Student: What is the target, and where does the binder sit?

Tutor: It is a bacterial GNAT family N-acetyltransferase. The site combines the end of a helix, the following loop and nearby strands, with charged side chains among nonpolar ones.

Student: Here is the target sequence: MTGLPVLRHLETARLVLRPRLEGEASVYRQLWVERDPRVPARRRVDADDRPTVEDIAAQLRDEALAAGLTVLAVEVRGTGEVVGYCGLFAVHGRPPDEPELAYELLAAAHGRGYATEAAQAVVDWARENGYPRLWADVWDWNAASRRVLSKLGFTEVERQEPGPHGANITTVLELGARHPGQPGSGGRPTPSRIRP

And here is the starting design, an 84-residue minibinder: MRLRIRFSDDGGGSREEYEIQILKELLRRVRSIKNSKDAKEEAREILHELLNVGFQRNYSILDSEELRKLYKEVLSEIRKILFR

A model of the two together, with the target as the first chain:
């Protein structure tokens, strides 16, 4: 337990980030279908079509009951279309106030800046809410995600030796503490849903 | 519990054994809070930890019958508390 706020909802110019719903399970299953074959087999749909839509729906029902940080649905404003997820989650073995940033969008939603827009809003929220740093892992061959992390200011701190699936790159973003005594900061209306 | 290293690939038995120990610890913990005055709140926190075991790859249950059984057992005990 960190005592820090838990991210549950954000709005951006084009997106709404909010809890994932079991009725959206087919969207999240499509992410599994789309994963690059270099991703380890346990993270891709297997020969028995697992995870099924119902497997994911069951997991989403459990997620709705849990406390704490989890990734959020990325919904396009106006259409209501859910195009993937973005958010923060605690990593076993790291301090709970240093969560991992994760995002994954359907291929049909790529190339529109949505991942950067969603992830930037999450980063801004974490900074405003007292998180000292965020982590993100990315495969060395995943150029699109690496560009997103670079734009957000994440920097490489470790790189795994290459294996059969490539090399994992561990990145970090230092957020620092909120500056104490900043004039007007306590009375300033800067809710996360305004932007950036 | 050991400092967690990243399990980004199919690291073999060491990774599975680590996940088994986490699940066994969660099972002991959920059973110990059964009669706590804050049992539902504590169960929601344990559920959060359970869901983080193998986030997006938690279905190492697809690779191990023991992991699958333990995960389901922890989840069952949590749900007994939350829905009583």
């Amino acid at each position: 337990m960190t005592g820090l706020p838990v991210l549950r909802h954000l709005e951006t110019a084009r997106l709404v980030l909010r809890p994932r719903l079991e009725g959206e399970a087919s969207v999240y299953r499509q992410l599994w279908v789309e994963r690059d074959p270099r991703v380890p087999a346990r993270r891709r749909v297997d020969a028995d079509d697992r995870p099924t839509v119902e497997d994911i729906a069951a997991q989403l029902r459990d997620e709705a009951l849990a406390a704490g940080l989890t990734v959020l649905a990325v919904e396009v404003r106006g259409t209501g279309e859910v195009v993937g997820y973005c958010g923060l989650f605690a990593v076993h073995g790291r301090p709970p106030d240093e969560p991992e940033l994760a995002y994954e969008l359907l291929a049909a939603a790529h190339g529109r800046g949505y991942a950067t827009e969603a992830a930037q809003a999450v980063v801004d929220w974490a900074r405003e809410n007292g998180y000292p740093r965020l982590w993100a892992d990315v495969w060395d061959w995943n150029a699109a995600s690496r560009r997103v992390l670079s734009k957000l200011g994440f920097t490489e701190v470790e790189r795994q030796e290459p294996g059969p699936h490539g090399a994992n790159i561990t990145t970090v973003l230092e957020l620092g503490a909120r500056h104490p005594g900043q004039p007007g900061s306590g009375g300033r209306p800067t809710p996360s849903r305004i932007r950036p | 519990m050991r400092l967690r290293i990243r399990f980004s690939d199919d690291g073999g038995g060491s990774r599975e054994e680590y996940e088994i120990q986490i699940l066994k610890e969660l099972l002991r913990r959920v059973r110990s809070i059964k009669n706590s005055k804050d049992a539902k709140e504590e169960a929601r926190e344990i559920l959060h930890e359970l869901l983080n075991v193998g986030f997006q790859r938690n279905y190492s249950i697809l690779d191990s019958e023991e992991l699958r059984k333990l995960y389901k057992e922890v989840l069952s005990e949590i749900r007994k508390i939350l829905f009583r």

How do they meet?

Tutor: The binder's third and fourth helices lie against the target's Asp62 to Leu69, and its loops approach the target's Arg42 and Phe89. All the structures and outcomes we discuss are model predictions, untested by experiment.

Student: The first step mutates the binder with Arg6Asp/Asp9Glu. What happens?

Tutor: Predicted binding is unchanged. Arg6, in the first helix, only grazes the target, and aspartate makes no lasting contact. In the next loop, Glu9 trades a faint contact with the target's Arg42 for packing on Trp139. Both positions seem peripheral, and we keep the starting design.

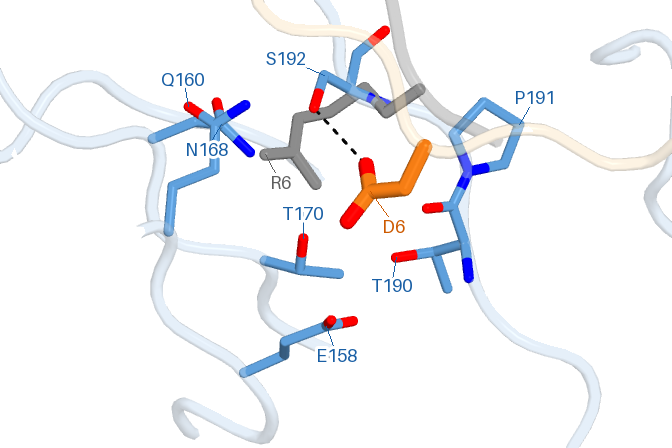
Arg6Asp near the target's Glu158, Gln160 and Asn168, with the old side chain gray, the new one orange and target residues blue. Each close-up shows one of several predicted models, with close polar atoms joined by dashes; a bond that most other predictions lack is treated as absent in the text.

Student: What about Arg57Gln/Leu75Met?

Tutor: Again, predicted binding is unchanged. Glutamine removes a positive loop charge from beside the target's Arg42, and Met75 rests on the target's Asp62 as leucine does. However, the binder shifts, and its Leu47 and Phe55 lose some packing, which may offset any relief from repulsion.

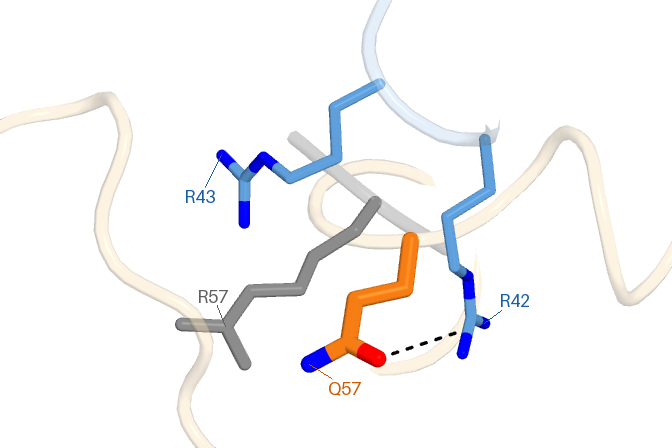
Arg57Gln beside the target's Arg42 and Arg43.

Student: And Arg6Gly/Leu47Arg?

Tutor: Predicted binding is greatly reduced, and the binder has no reliable placement. Leu47, in the third helix, normally nestles against the target's Asp62, Leu65 and Ala66, where a long, charged arginine may fit poorly. Glycine could also destabilize the first helix, so either mutation may contribute.

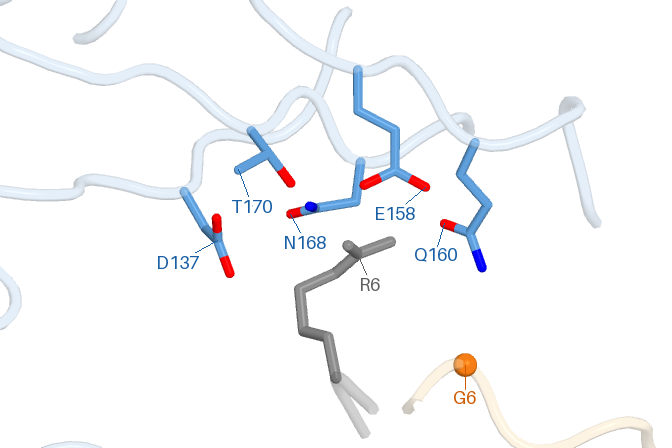
Arg6Gly laid onto the earlier pose, near the target's Asp137, Gln160 and Asn168.

Student: How does Tyr59His/Leu75Ala fare?

Tutor: It leaves predicted binding unchanged. The loop's Tyr59 only brushes the target's Gln59, whereas histidine lies against its Trp32 and Arg42. Alanine gives up the fourth helix's Leu75 contact with the target's Asp62. The gain and loss may cancel, or both may be minor.

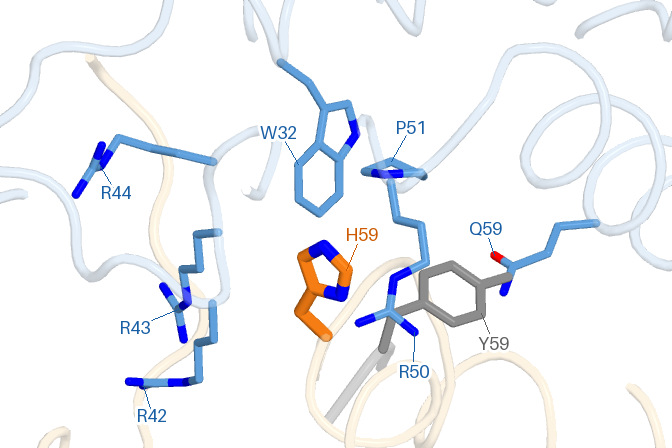
Tyr59His near the target's Trp32, Arg42 and Gln59.

Student: Next is Leu3Val/Arg15Leu.

Tutor: Predicted binding stays level. Val3 finds the target's Val39, where leucine has no steady partner. Arg15, in the second helix, presses against the target's Arg42 despite their like charges, and Leu15 drops both the repulsion and the packing.

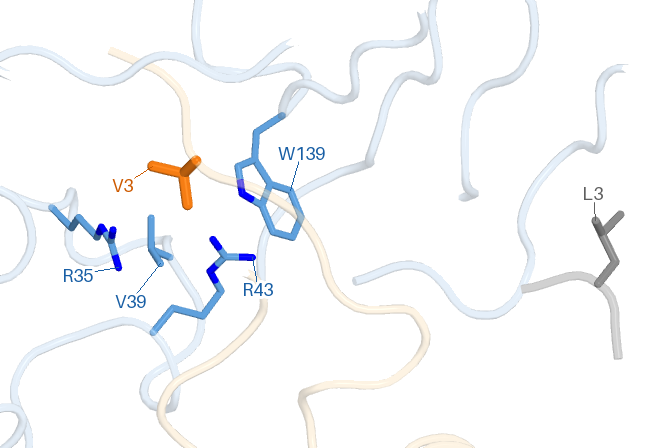
Leu3Val near the target's Arg35 and Val39, with the old binder laid onto the new pose.

Student: What does Met1Glu/Arg44Tyr do?

Tutor: It greatly reduces predicted binding. Arg44, in the third helix, hydrogen-bonds to the target's Leu65 backbone, packs on Ala66 and shares a backbone hydrogen bond with Ala67. Tyrosine merely packs on Leu65, and the binder's His48 and Leu82 lose contacts too. Glu1 gains only faint contacts, so the lost hydrogen bonds are the likelier cause.

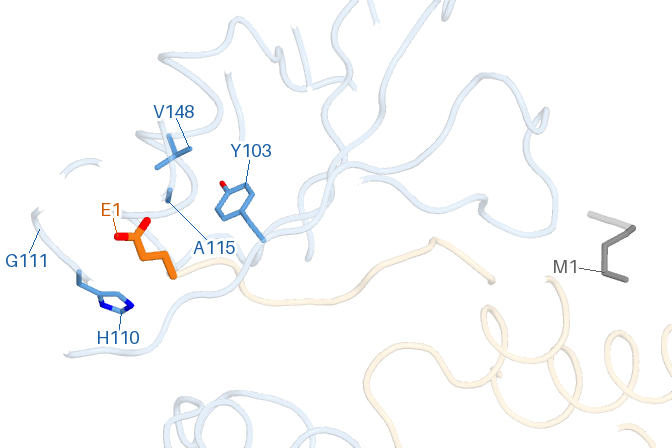
Met1Glu near the target's Tyr103 and His110, with the old binder laid onto the new pose.

Student: And Asn58Gln/Phe83Thr?

Tutor: Predicted binding is reduced. Loop position 58 hardly touches the target with either amide. Phe83, ending the fourth helix, covers the target's Leu65, and the smaller, polar threonine loses that contact. This suggests that Leu65 favors a sizeable nonpolar partner.

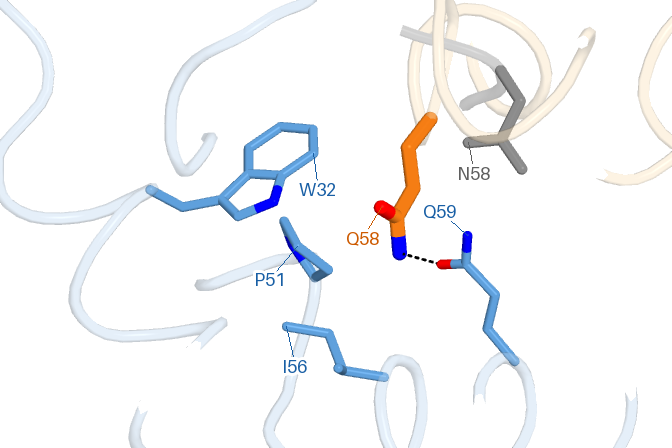
Asn58Gln near the target's Trp32, Pro51 and Gln59.

Student: What follows from Asp10Pro/Leu75Val?

Tutor: Predicted binding is reduced here too. Proline removes the loop's salt bridge to the target's Arg42, valine scarcely reaches its Asp62, and the binder's Phe55 slips off the target's Val71. Since the earlier variant with alanine at 75 holds level, I suspect the lost charge or the stiffer loop.

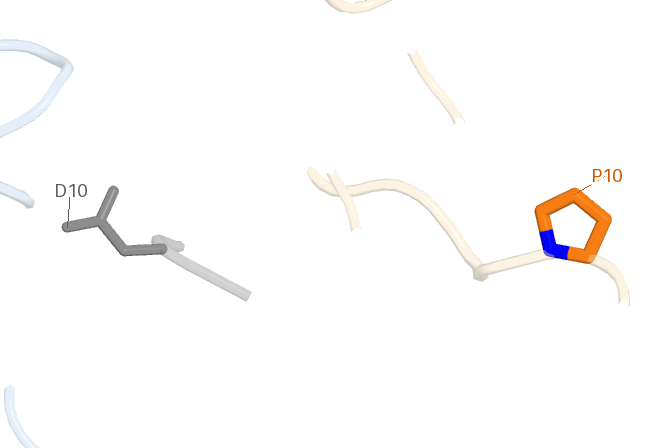
Asp10Pro with the old binder laid onto the new pose and no target residue close enough to draw.

Student: How about His48Asn/Asn58Gly?

Tutor: Predicted binding is improved, and this becomes the best design so far. In the third helix, Asn48 preserves histidine's packing on the target's Ala67 and Gly68 and its hydrogen bond to the Leu69 backbone. Gly58 makes only glancing contacts.

As the binder shifts, its Arg44 packs on the target's Ala67, and its Asn52 and Gln56 on Phe89. A smaller polar side chain and a more flexible loop may allow a closer fit, but neither mutation can be credited alone.

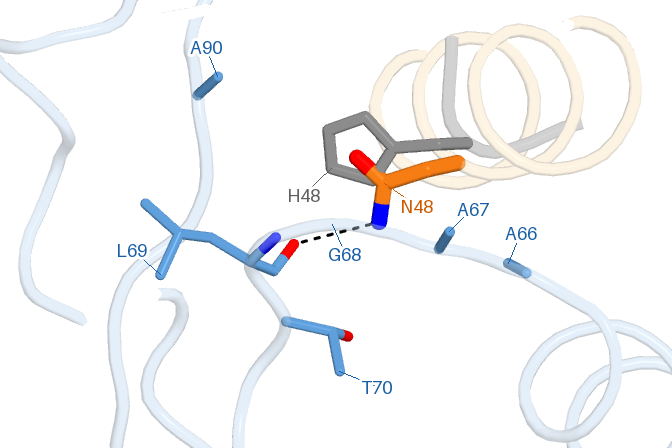
His48Asn beside the target's Ala67, Gly68 and Leu69.

Student: On that design, what does Met1His/Arg6Asp do?

Tutor: Predicted binding is unchanged, so we leave both out. His1 loses methionine's backbone hydrogen bond to the target's His110, and position 6 still just skims the surface. A new salt bridge from the binder's Asp9 to the target's Arg42 may compensate.

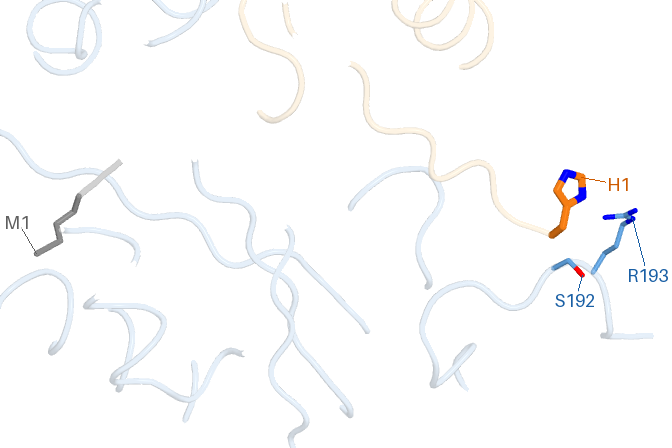
Met1His near the target's Ser192 and Arg193, with the old binder laid onto the new pose.

Student: And Arg2Ser/Arg57Gly?

Tutor: These improve predicted binding, and both join the best design so far. Arg2 sits near the target's Arg35, and Arg57 near its Arg42, so removing them plausibly eases repulsion. Ser2 only grazes the target's Arg94, while Gly57 swaps a backbone hydrogen bond to Arg42 for one to Arg35.

The binder's Glu49 and Val53 now engage the target's His92, and its Gln56 hydrogen-bonds to Arg42, although its Tyr18 and Phe55 lose contacts. The variant with glutamine at 57 shows no gain, so removing that charge may not be the whole explanation.

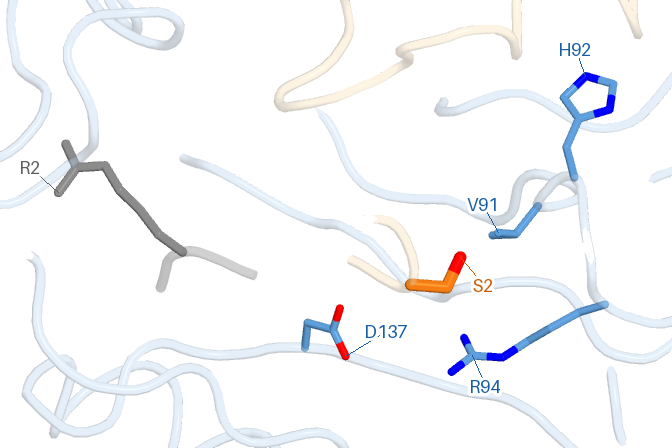
Arg2Ser near the target's His92 and Arg94, with the old binder laid onto the new pose.

Student: What comes of Met1Thr/Ser2Gln?

Tutor: Predicted binding is unchanged. Neither new residue has a steady partner, and the old ones offer little here. The binder's Glu45 also leaves the target's Met1, without evident cost.

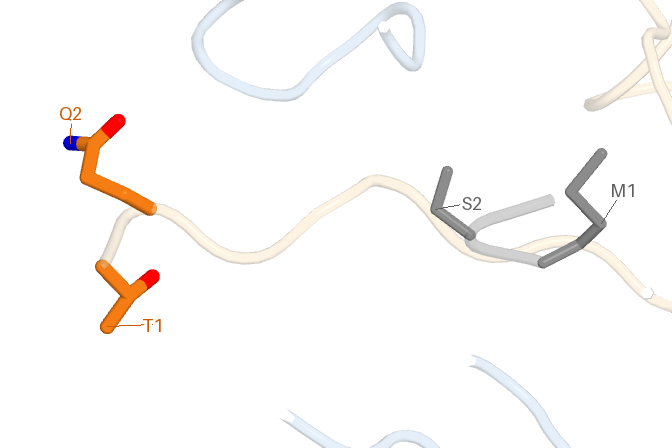
Met1Thr/Ser2Gln with the old binder laid onto the new pose and no target residue close enough to draw.

Student: Then Ile5Tyr/Tyr18Ser?

Tutor: That reduces predicted binding. Unlike isoleucine, Tyr5 reaches the target, hydrogen-bonding to Arg35 and packing on it and Arg43. Ser18 loses tyrosine's light touch on the target's His92 and Gly93. The binder shifts and forfeits the recent contacts of its Glu49, Val53 and Gln56, which may outweigh what Tyr5 adds.

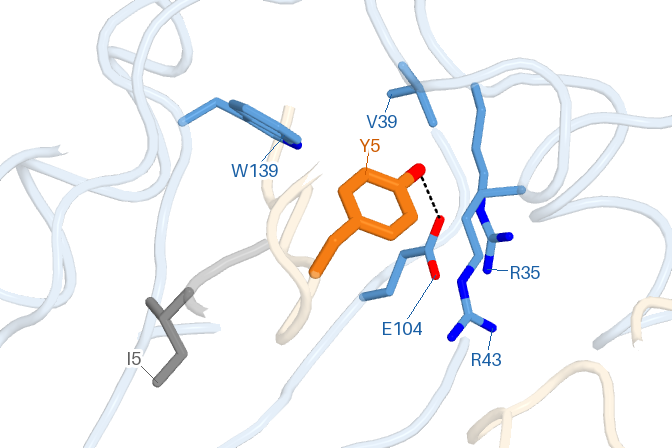
Ile5Tyr near the target's Arg35 and Arg43, with the old binder laid onto the new pose.

Student: What about Glu45Asp/Leu47Tyr?

Tutor: Predicted binding is greatly reduced, with no dependable pose. Glu45 lies on the target's Met1, a contact that already looks dispensable. Tyrosine may be too bulky for leucine's place against the target's Asp62, Leu65 and Ala66. Both variants replacing Leu47 lose their placement, which implicates this position, though each carries a second mutation.

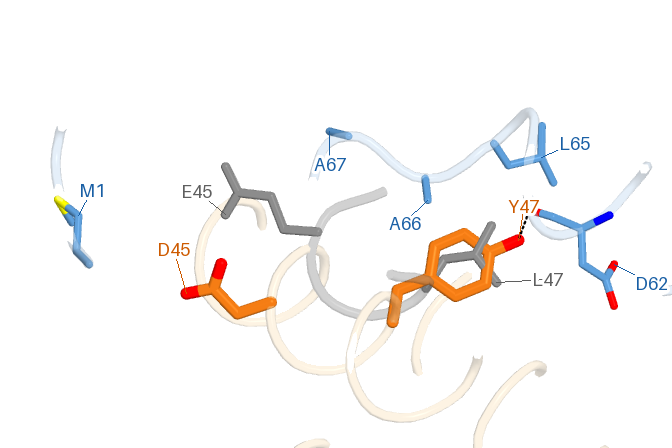
Glu45Asp/Leu47Tyr near the target's Met1, Asp62, Leu65 and Ala66.

Student: And Glu45Phe/Gly57Arg?

Tutor: Predicted binding is reduced. Phe45 extends the packing from the target's Met1 to Ala67 and Gly68. But Arg57 loses glycine's hydrogen bond to the target's Arg35 and brings positive charge back toward Arg42 and Arg43. The binder shifts, and its Glu49, Val53 and Gln56 contacts disappear again, apparently costing more than the new contacts supply.

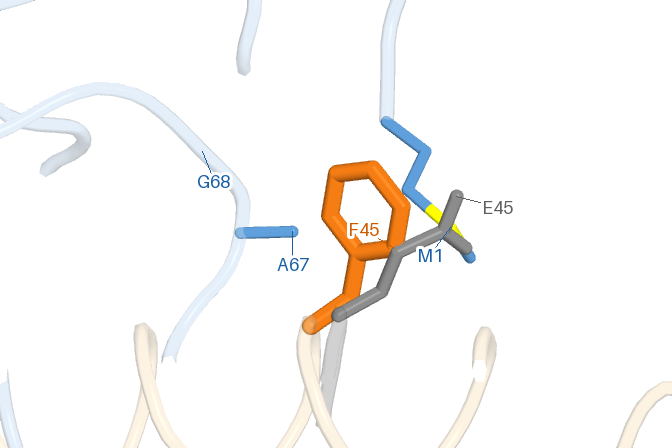
Glu45Phe beside the target's Met1, Ala67 and Gly68.

Student: Which design is best overall?

Tutor: The one carrying Arg2Ser/His48Asn/Arg57Gly/Asn58Gly. Its predicted binding is greatly improved over the start, and its interface is modelled with confidence. Its sequence is: MSLRIRFSDDGGGSREEYEIQILKELLRRVRSIKNSKDAKEEAREILNELLNVGFQGGYSILDSEELRKLYKEVLSEIRKILFR

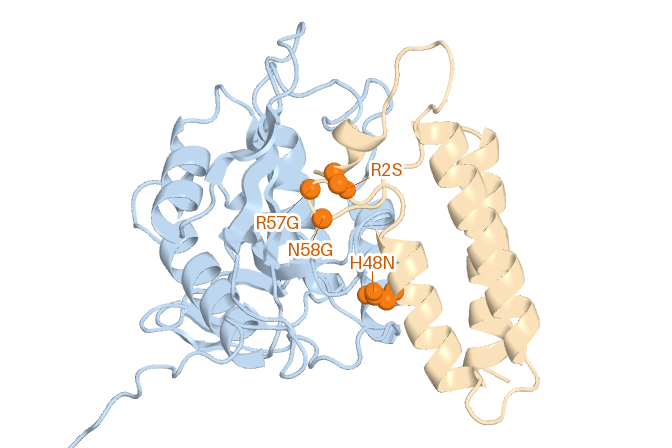
The final complex, with the target pale blue, the binder pale orange and side chains that differ from the start as orange spheres.

Student: So what does this target want from a binder?

Tutor: The predictions favor a close fit along the target's Asp62 to Leu69. On the binder, that means leucine at 47 and 51, large nonpolar residues at 82 and 83 over Leu65, Arg44 and a compact polar Asn48 bonding to the target's backbone, and Arg79 pairing with Asp62.

They also favor a flexible binder loop with glycines at 57 and 58. Nearby, Phe55 covers the target's Val71 and Phe89, Tyr59 and Ile61 meet Trp32, and Gln56 and Asp63 give Arg42 polar and acidic partners, though most of these roles rest on contacts alone.

The predictions argue against arginine or tyrosine at binder position 47, tyrosine at 44, a small polar residue at 83, and added positive charge facing the target's arginines. Extra packing seems a poor trade when it displaces the binder's contacts with the target's His92 and Arg42.